# Designing a minibinder against YabP

The target was sporulation protein YabP from Eubacteriales.

Target sequence: MDTKKHTLSMIERKRLVITGVKEVFSFDEEEIELEIFEEGYMFLQGMDLHIVKMNVDTGELVVEGLISEIAYEEITTKKKSSVFGFFNK

Starting binder: SERAIQQAEIAVEILRRLRGRPPQSLDRPVEKALRRIRGYREAGVPGMEDAERFAEELLAEVRAAQ

Structure prediction before any mutation:
């Protein structure tokens, strides 16, 4: 029922529970790239990041590590041509 | 090592889901996944040979569709 409802619940910048996850594009220990239903793209920056639980069918993602930045980029902004280039490194 | 196995399984699942998306702009995510899978295989995580082959095939598929 609530697979598209987006929430963030974070404990001590070390554990983040994300709901409403539509897709995970990539991850490594410093960076995770996601798409969120109705919210657009979401990017995590940090150190020693790991995915503890991933169930994109229910829309739940649990991340642990040291989280330093959480950012969103809107999909619905007109001509969002650079989204897939945002984390090209 | 159990953490590495878990992360490897998650990387494979992410890769499998990317296969179902349109191929434009998937080359970079698939390349990143392949690099991670190779690292896990070299670190001794079991079962990564098949995952690596799948990632290589998907990358070729994505590039051919460009």
């Amino acid at each position: 029922m609530d697979t598209k409802k987006h929430t963030l619940s974070m404990i001590e910048r070390k554990r983040l529970v994300i709901t409403g996850v539509k897709e995970v594009f990539s991850f490594d220990e410093e960076e995770i790239e996601l798409e969120i239903f109705e919210e657009g793209y979401m990017f995590l920056q940090g150190m020693d990041l790991h995915i503890v639980k991933m169930n994109v069918d229910t829309g739940e993602l649990v991340v642990e590590g040291l989280i330093s930045e959480i950012a969103y980029e809107e999909i619905t902004t007109k001509k969002k041509s650079s989204v897939f280039g945002f984390f090209n490194k | 090592s159990e953490r590495a196995i878990q992360q490897a399984e998650i990387a494979v699942e992410i890769l499998r889901r990317l296969r179902g998306r349109p191929p434009q702009s998937l080359d970079r995510p698939v390349e990143k996944a392949l690099r991670r899978i190779r690292g896990y295989r070299e670190a001794g995580v079991p079962g990564m040979e098949d995952a690596e082959r799948f990632a290589e095939e998907l990358l070729a598929e994505v590039r051919a569709a460009q």

Every structure and effect reported here rests on a computed prediction of the interface, not a measurement.

## Candidate 1

The binder received valine in place of Ile14 and tyrosine in place of Arg21. On its first helix, Ile14 had touched the target's Val24, Phe27 and Met54, while loop residue Arg21 had met target Phe25, Glu23 and Glu35.

With these substitutions, predicted affinity rose, making this the parent sequence. Val14 kept the same hydrophobic partners, and Tyr21 traded salt bridges for a hydrogen bond to target Glu23, lying against Phe25 and Phe84. Either a better fit or aromatic packing could have helped.

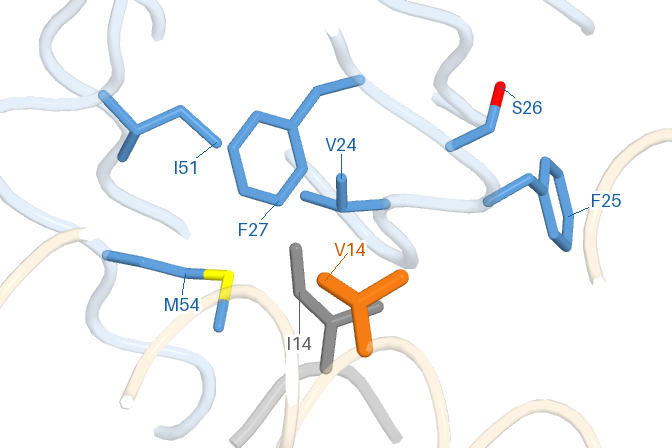
Valine (orange) in place of Ile14 (gray), with target Val24, Phe27 and Met54 (blue). Dashes in these pictures mark polar contacts in a single prediction; the discussion ignores those that don't recur across predictions.

## Candidate 2

The second helix took valine in place of Ser25, which had touched target Phe84, and arginine in place of Pro29, which had only grazed the target.

This binder was a stronger predicted hit and became the parent sequence. Val25 found no lasting partner, but Arg29 lay against target Phe25 and formed a salt bridge with Glu33, a plausible source of the gain.

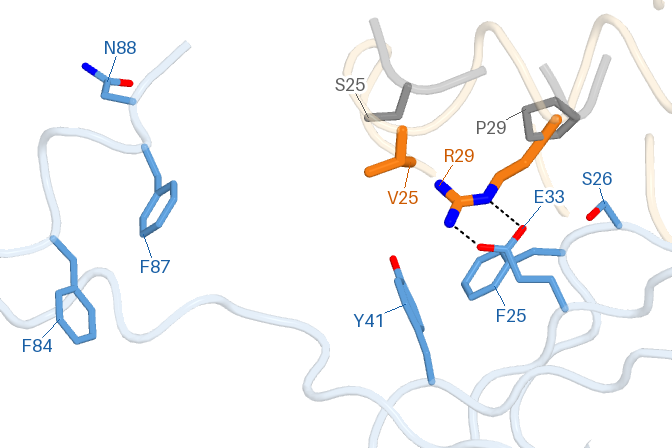
Valine and arginine in place of Ser25 and Pro29, near target Phe25, Glu33 and Phe84.

## Candidate 3

Next came glutamate in place of Arg17, valine in place of Arg29 and glutamine in place of Lys32. The old side chains had paired with the target's acidic Glu23, Glu33, Asp28 and Glu31.

Relative to the parent sequence, this sharply lowered predicted affinity and was discarded. No reliable binding arrangement emerged, perhaps because the binder had lost positive charges facing an acidic surface.

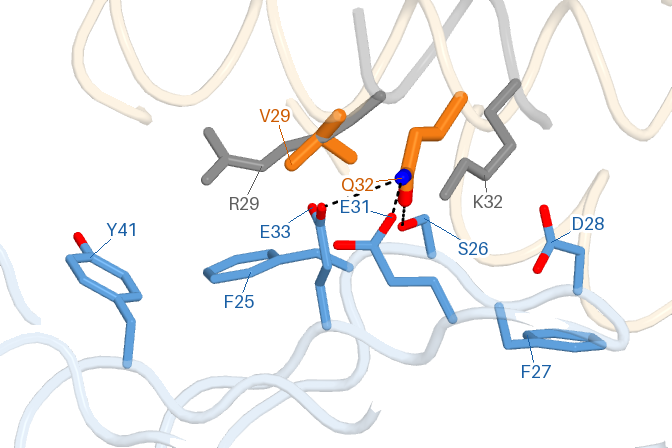
Valine and glutamine in place of Arg29 and Lys32, near target Asp28, Glu31 and Glu33.

## Candidate 4

This candidate had serine in place of Arg3, a neighbor of target His50, and isoleucine in place of Val14, which faced target Val24, Phe27 and Met54.

The predicted interface was far worse, so the parent sequence stayed. Ile14 kept those partners, but Ser3 lost contact, and binder Gln6 and Gln7 lost their hydrogen bonds to the target backbone. Either substitution may have unseated the first helix.

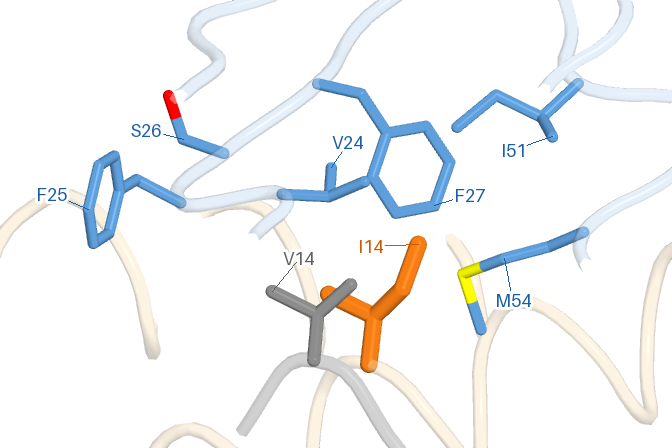
Isoleucine in place of Val14, near target Val24, Phe27 and Met54.

## Candidate 5

The binder took arginine in place of Lys32 and glutamine in place of Arg36. Lys32 had paired with target Asp28 and Glu31, and Arg36 with Glu29 and the Phe27 backbone.

It was expected to track the parent sequence closely and was not kept. Arg32 retained the bridge to target Asp28, and Gln36 the backbone hydrogen bond, which may explain the tie.

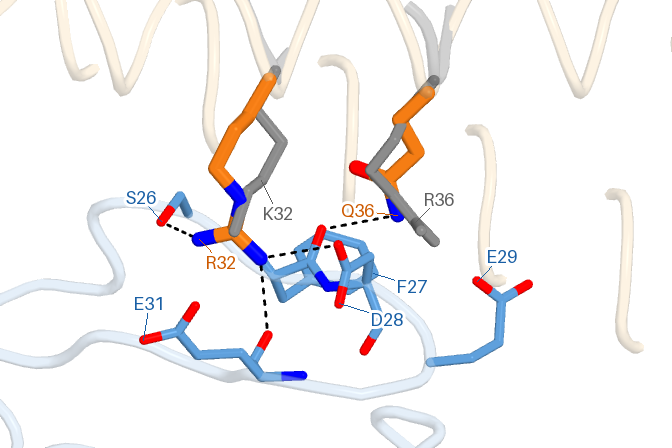
Arginine and glutamine in place of Lys32 and Arg36, near target Phe27, Asp28 and Glu29.

## Candidate 6

Glutamate went in place of Gln7, which had hydrogen-bonded to the target's Ile51 backbone, and valine in place of Ile10, which had touched target Phe27, Ile51 and Met54.

The pair was a large predicted impairment and was dropped. Val10 kept its partners and Glu7 bonded to target His50, but positions 6 and 7 lost their backbone bonds. Glutamate lacks glutamine's hydrogen-donating amide, which may have mattered.

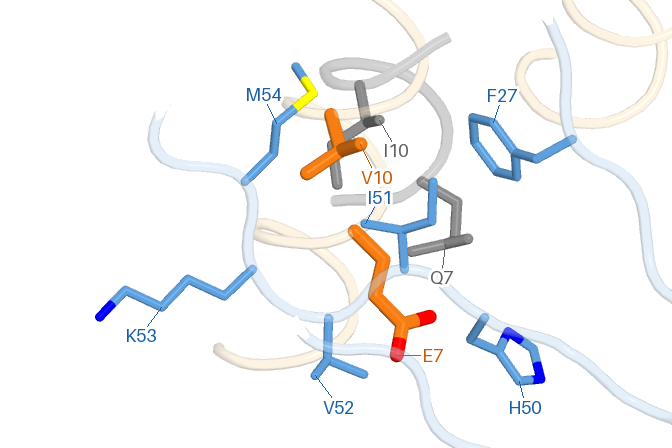
Glutamate and valine in place of Gln7 and Ile10, near target Phe27, His50 and Ile51.

## Candidate 7

Here asparagine stood in place of Arg3, beside target His50, and phenylalanine in place of Val14, on the target's hydrophobic patch.

With both included, predicted affinity fell steeply, and neither was kept. The complex could not be modelled convincingly, possibly because an aromatic ring was too bulky for position 14.

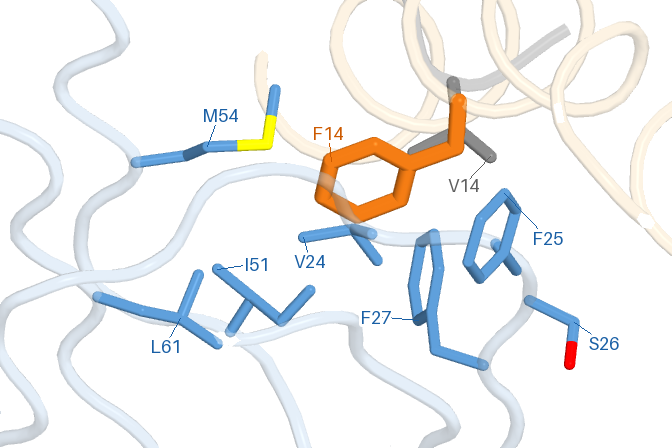
Phenylalanine in place of Val14, overlaid on the parent's pose near target Val24, Phe27 and Met54.

## Candidate 8

The first helix received lysine in place of Ile10 and phenylalanine in place of Leu18. Ile10 had covered target Phe27, Ile51 and Met54, and Leu18 had touched target Phe25.

This was a much weaker predicted hit, with no dependable placement, and was set aside. Burying lysine's charge among hydrophobic residues was a likely cost, though the larger Phe18 may have contributed.

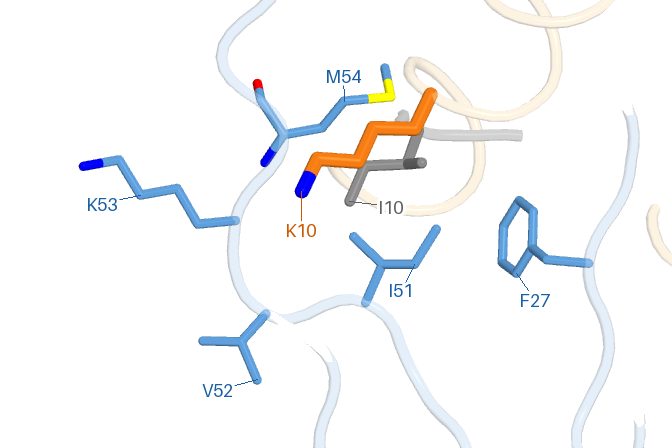
Lysine in place of Ile10, overlaid on the parent's pose near target Phe27, Ile51 and Met54.

## Candidate 9

This candidate combined leucine in place of Ala11, arginine in place of Lys32 and glutamine in place of Arg36. Ala11 had touched target Phe27, and the others the adjoining acidic stretch.

Against the parent sequence, the trio greatly raised predicted affinity, and all were carried forward. Candidate 5 differed only in lacking Leu11, so leucine made the difference in this setting, probably by covering target Phe27 more fully. Binder Val25 and Arg29 also gained contact with target Phe87.

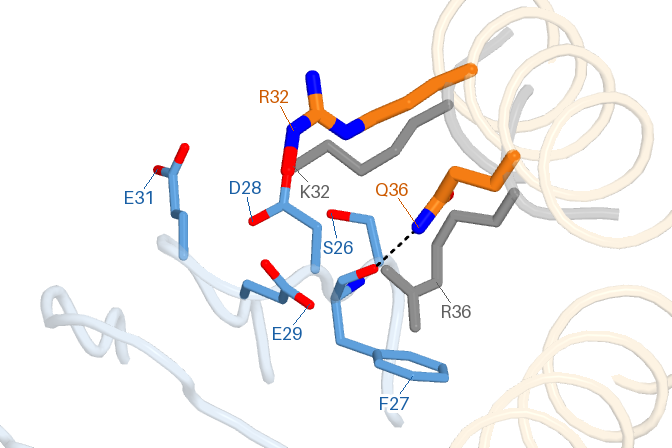
Arginine and glutamine in place of Lys32 and Arg36, beside target Phe27 and Asp28.

## Candidate 10

Alanine went in place of Gln7, the partner of target His50 and Ile51, and histidine in place of Gln24, which had brushed target Asn88.

The modelled interface was worse, and the parent sequence remained. His24 reached target Phe84, but that apparently could not offset losing Gln7's packing and backbone hydrogen bond.

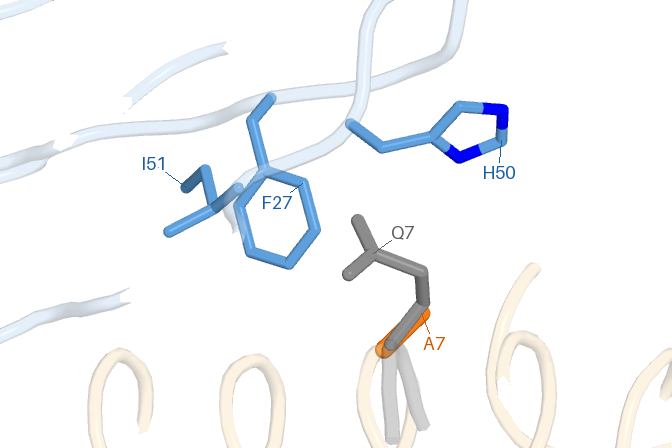
Alanine in place of Gln7, near target Phe27, His50 and Ile51.

## Candidate 11

The binder had alanine in place of Leu11 and isoleucine in place of Val14. Both old residues had rested on target Phe27.

It was predicted to underperform the parent sequence badly and was dropped. Ile14 added target Phe25 to its contacts, yet the second helix lost target Phe87. Giving up leucine's bulk probably hurt, while isoleucine's share was unclear.

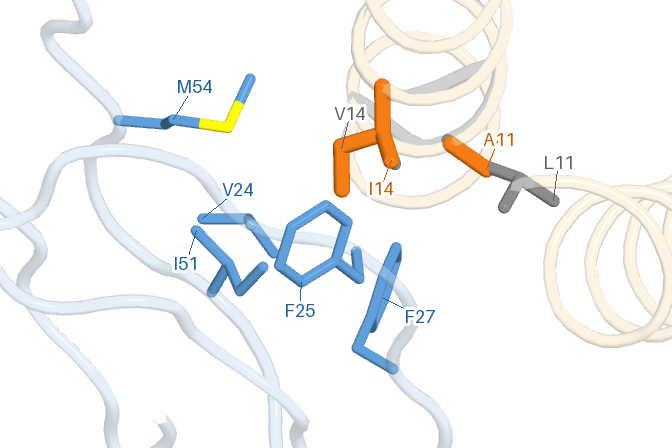
Alanine and isoleucine in place of Leu11 and Val14, near target Phe25, Phe27 and Met54.

## Candidate 12

Next were lysine in place of Gln7, which had bonded to the target's Ile51 backbone, and aspartate in place of Glu13, which had leaned on target Met54.

The prediction was a severe impairment, so neither stayed. Lys7 touched target His50 without making the backbone bond, and the shorter Asp13 hardly reached Met54. Either loss could have been responsible.

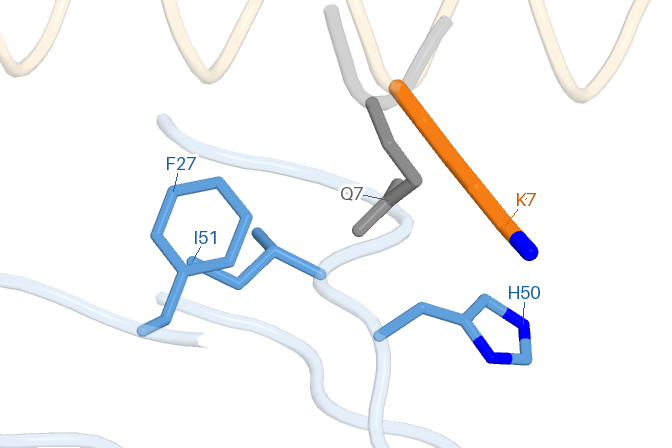
Lysine in place of Gln7, near target His50 and Ile51.

## Candidate 13

This candidate carried lysine in place of Arg3, tyrosine in place of Ile10 and methionine in place of Arg29. The arginines had paired with target Asp48 and Glu33, and Ile10 had sat on the hydrophobic patch.

With these substitutions, predicted affinity plunged, and the parent sequence stood. No trustworthy complex emerged. Methionine's inability to form a salt bridge was one possible cause.

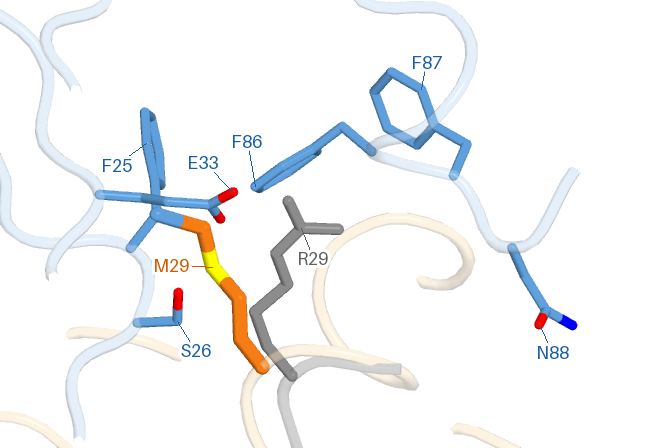
Methionine in place of Arg29, near target Glu33 and Phe87.

## Candidate 14

The second helix took threonine in place of Arg29, phenylalanine in place of Arg32 and lysine in place of Gln36. Their target partners had included Glu33, Asp28 and the Phe27 backbone, respectively.

This binder was a far weaker predicted hit and was discarded. Phe32 lay against target Phe27 and Phe86, and Lys36 paired with target Glu29, but these gains seemingly could not replace the arginines' salt bridges and the lost contact with target Phe87.

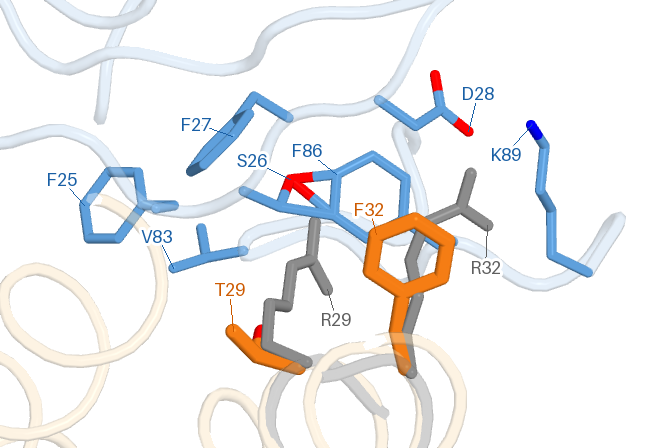
Threonine and phenylalanine in place of Arg29 and Arg32, near target Phe25, Asp28 and Phe86, with the parent overlaid on the new pose.

## Candidate 15

Proline went in place of Val25 and asparagine in place of Arg29. Both old residues had touched target Phe87, and Arg29 also Glu33.

Compared with the parent sequence, this greatly lowered predicted affinity and was not kept. The binder's placement was uncertain. Short, neutral asparagine could not preserve the salt bridge, and proline may have disturbed the helix.

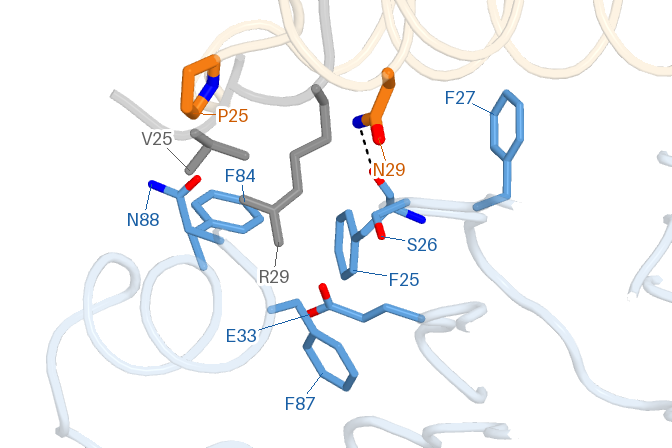
Proline and asparagine in place of Val25 and Arg29, near target Glu33 and Phe87.

## Candidate 16

The substitutions were glutamate in place of Arg3, valine in place of Ile10 and arginine in place of Pro22. Arg3 had met target Asp48 and His50, Ile10 the hydrophobic patch, and loop residue Pro22 nothing consistently.

The predicted interface was worse, leaving the parent sequence unchanged. Glu3 bonded to target His50 but lost Asp48, Val10 kept its partners, and Arg22 found none. Charge reversal or valine's smaller surface may have been to blame.

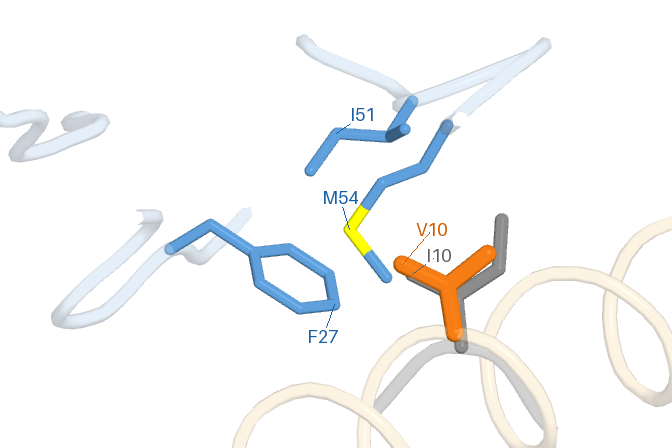
Valine in place of Ile10, near target Phe27, Ile51 and Met54.

## Candidate 17

The binder received tyrosine in place of Ile10, isoleucine in place of Glu13 and glycine in place of Arg17. Ile10 and Glu13 had shared target Met54, while Arg17 had contacted target Glu23 and Val56.

It was expected to bind about as well as the parent sequence and was not adopted. Tyr10 added target Val52 and Lys53, hydrogen-bonding to the Val52 backbone, and Ile13 stayed on Met54. These contacts may have balanced the salt bridge lost with Gly17.

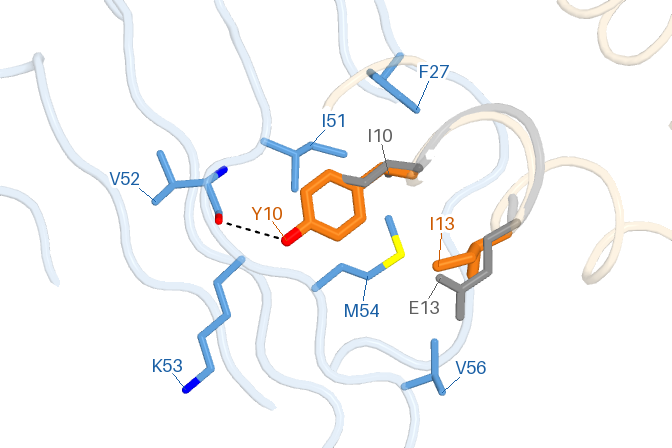
Tyrosine and isoleucine in place of Ile10 and Glu13, near target Val52, Lys53 and Met54.

## What YabP wants from a binder

Candidate 9 was the best overall, with a confidently modelled interface and far better predicted binding than the start. It had acquired Leu11, Val14, Tyr21, Val25, Arg29, Arg32 and Gln36.

Final sequence: SERAIQQAEILVEVLRRLRGYPPQVLDRRVERALRQIRGYREAGVPGMEDAERFAEELLAEVRAAQ

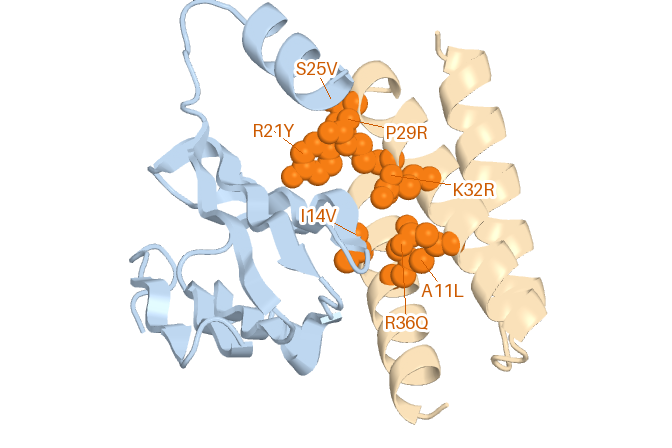
The final complex, with the target pale blue, the binder pale orange and the substituted side chains as orange spheres.

The predictions favored a hydrophobic face over the target's Val24, Phe27, Ile51 and Met54: leucine at binder position 11, compact valine at 14 and isoleucine at 10, where tyrosine was tolerated in one combination. Leucine had the most direct support, since the other substitutions were judged in groups.

Around that face, they favored binder Gln7 bonding to the target's Ile51 backbone, binder Tyr21 beside target Glu23 and Phe25, and positive charges opposite the target's acids. These included arginine at 29 for target Glu33 and arginine or lysine at 32 for target Asp28.

Every candidate that replaced binder Arg3, Gln7 or Arg29, enlarged Val14 or put a charge at position 10 was predicted to bind less well, making those the changes to avoid.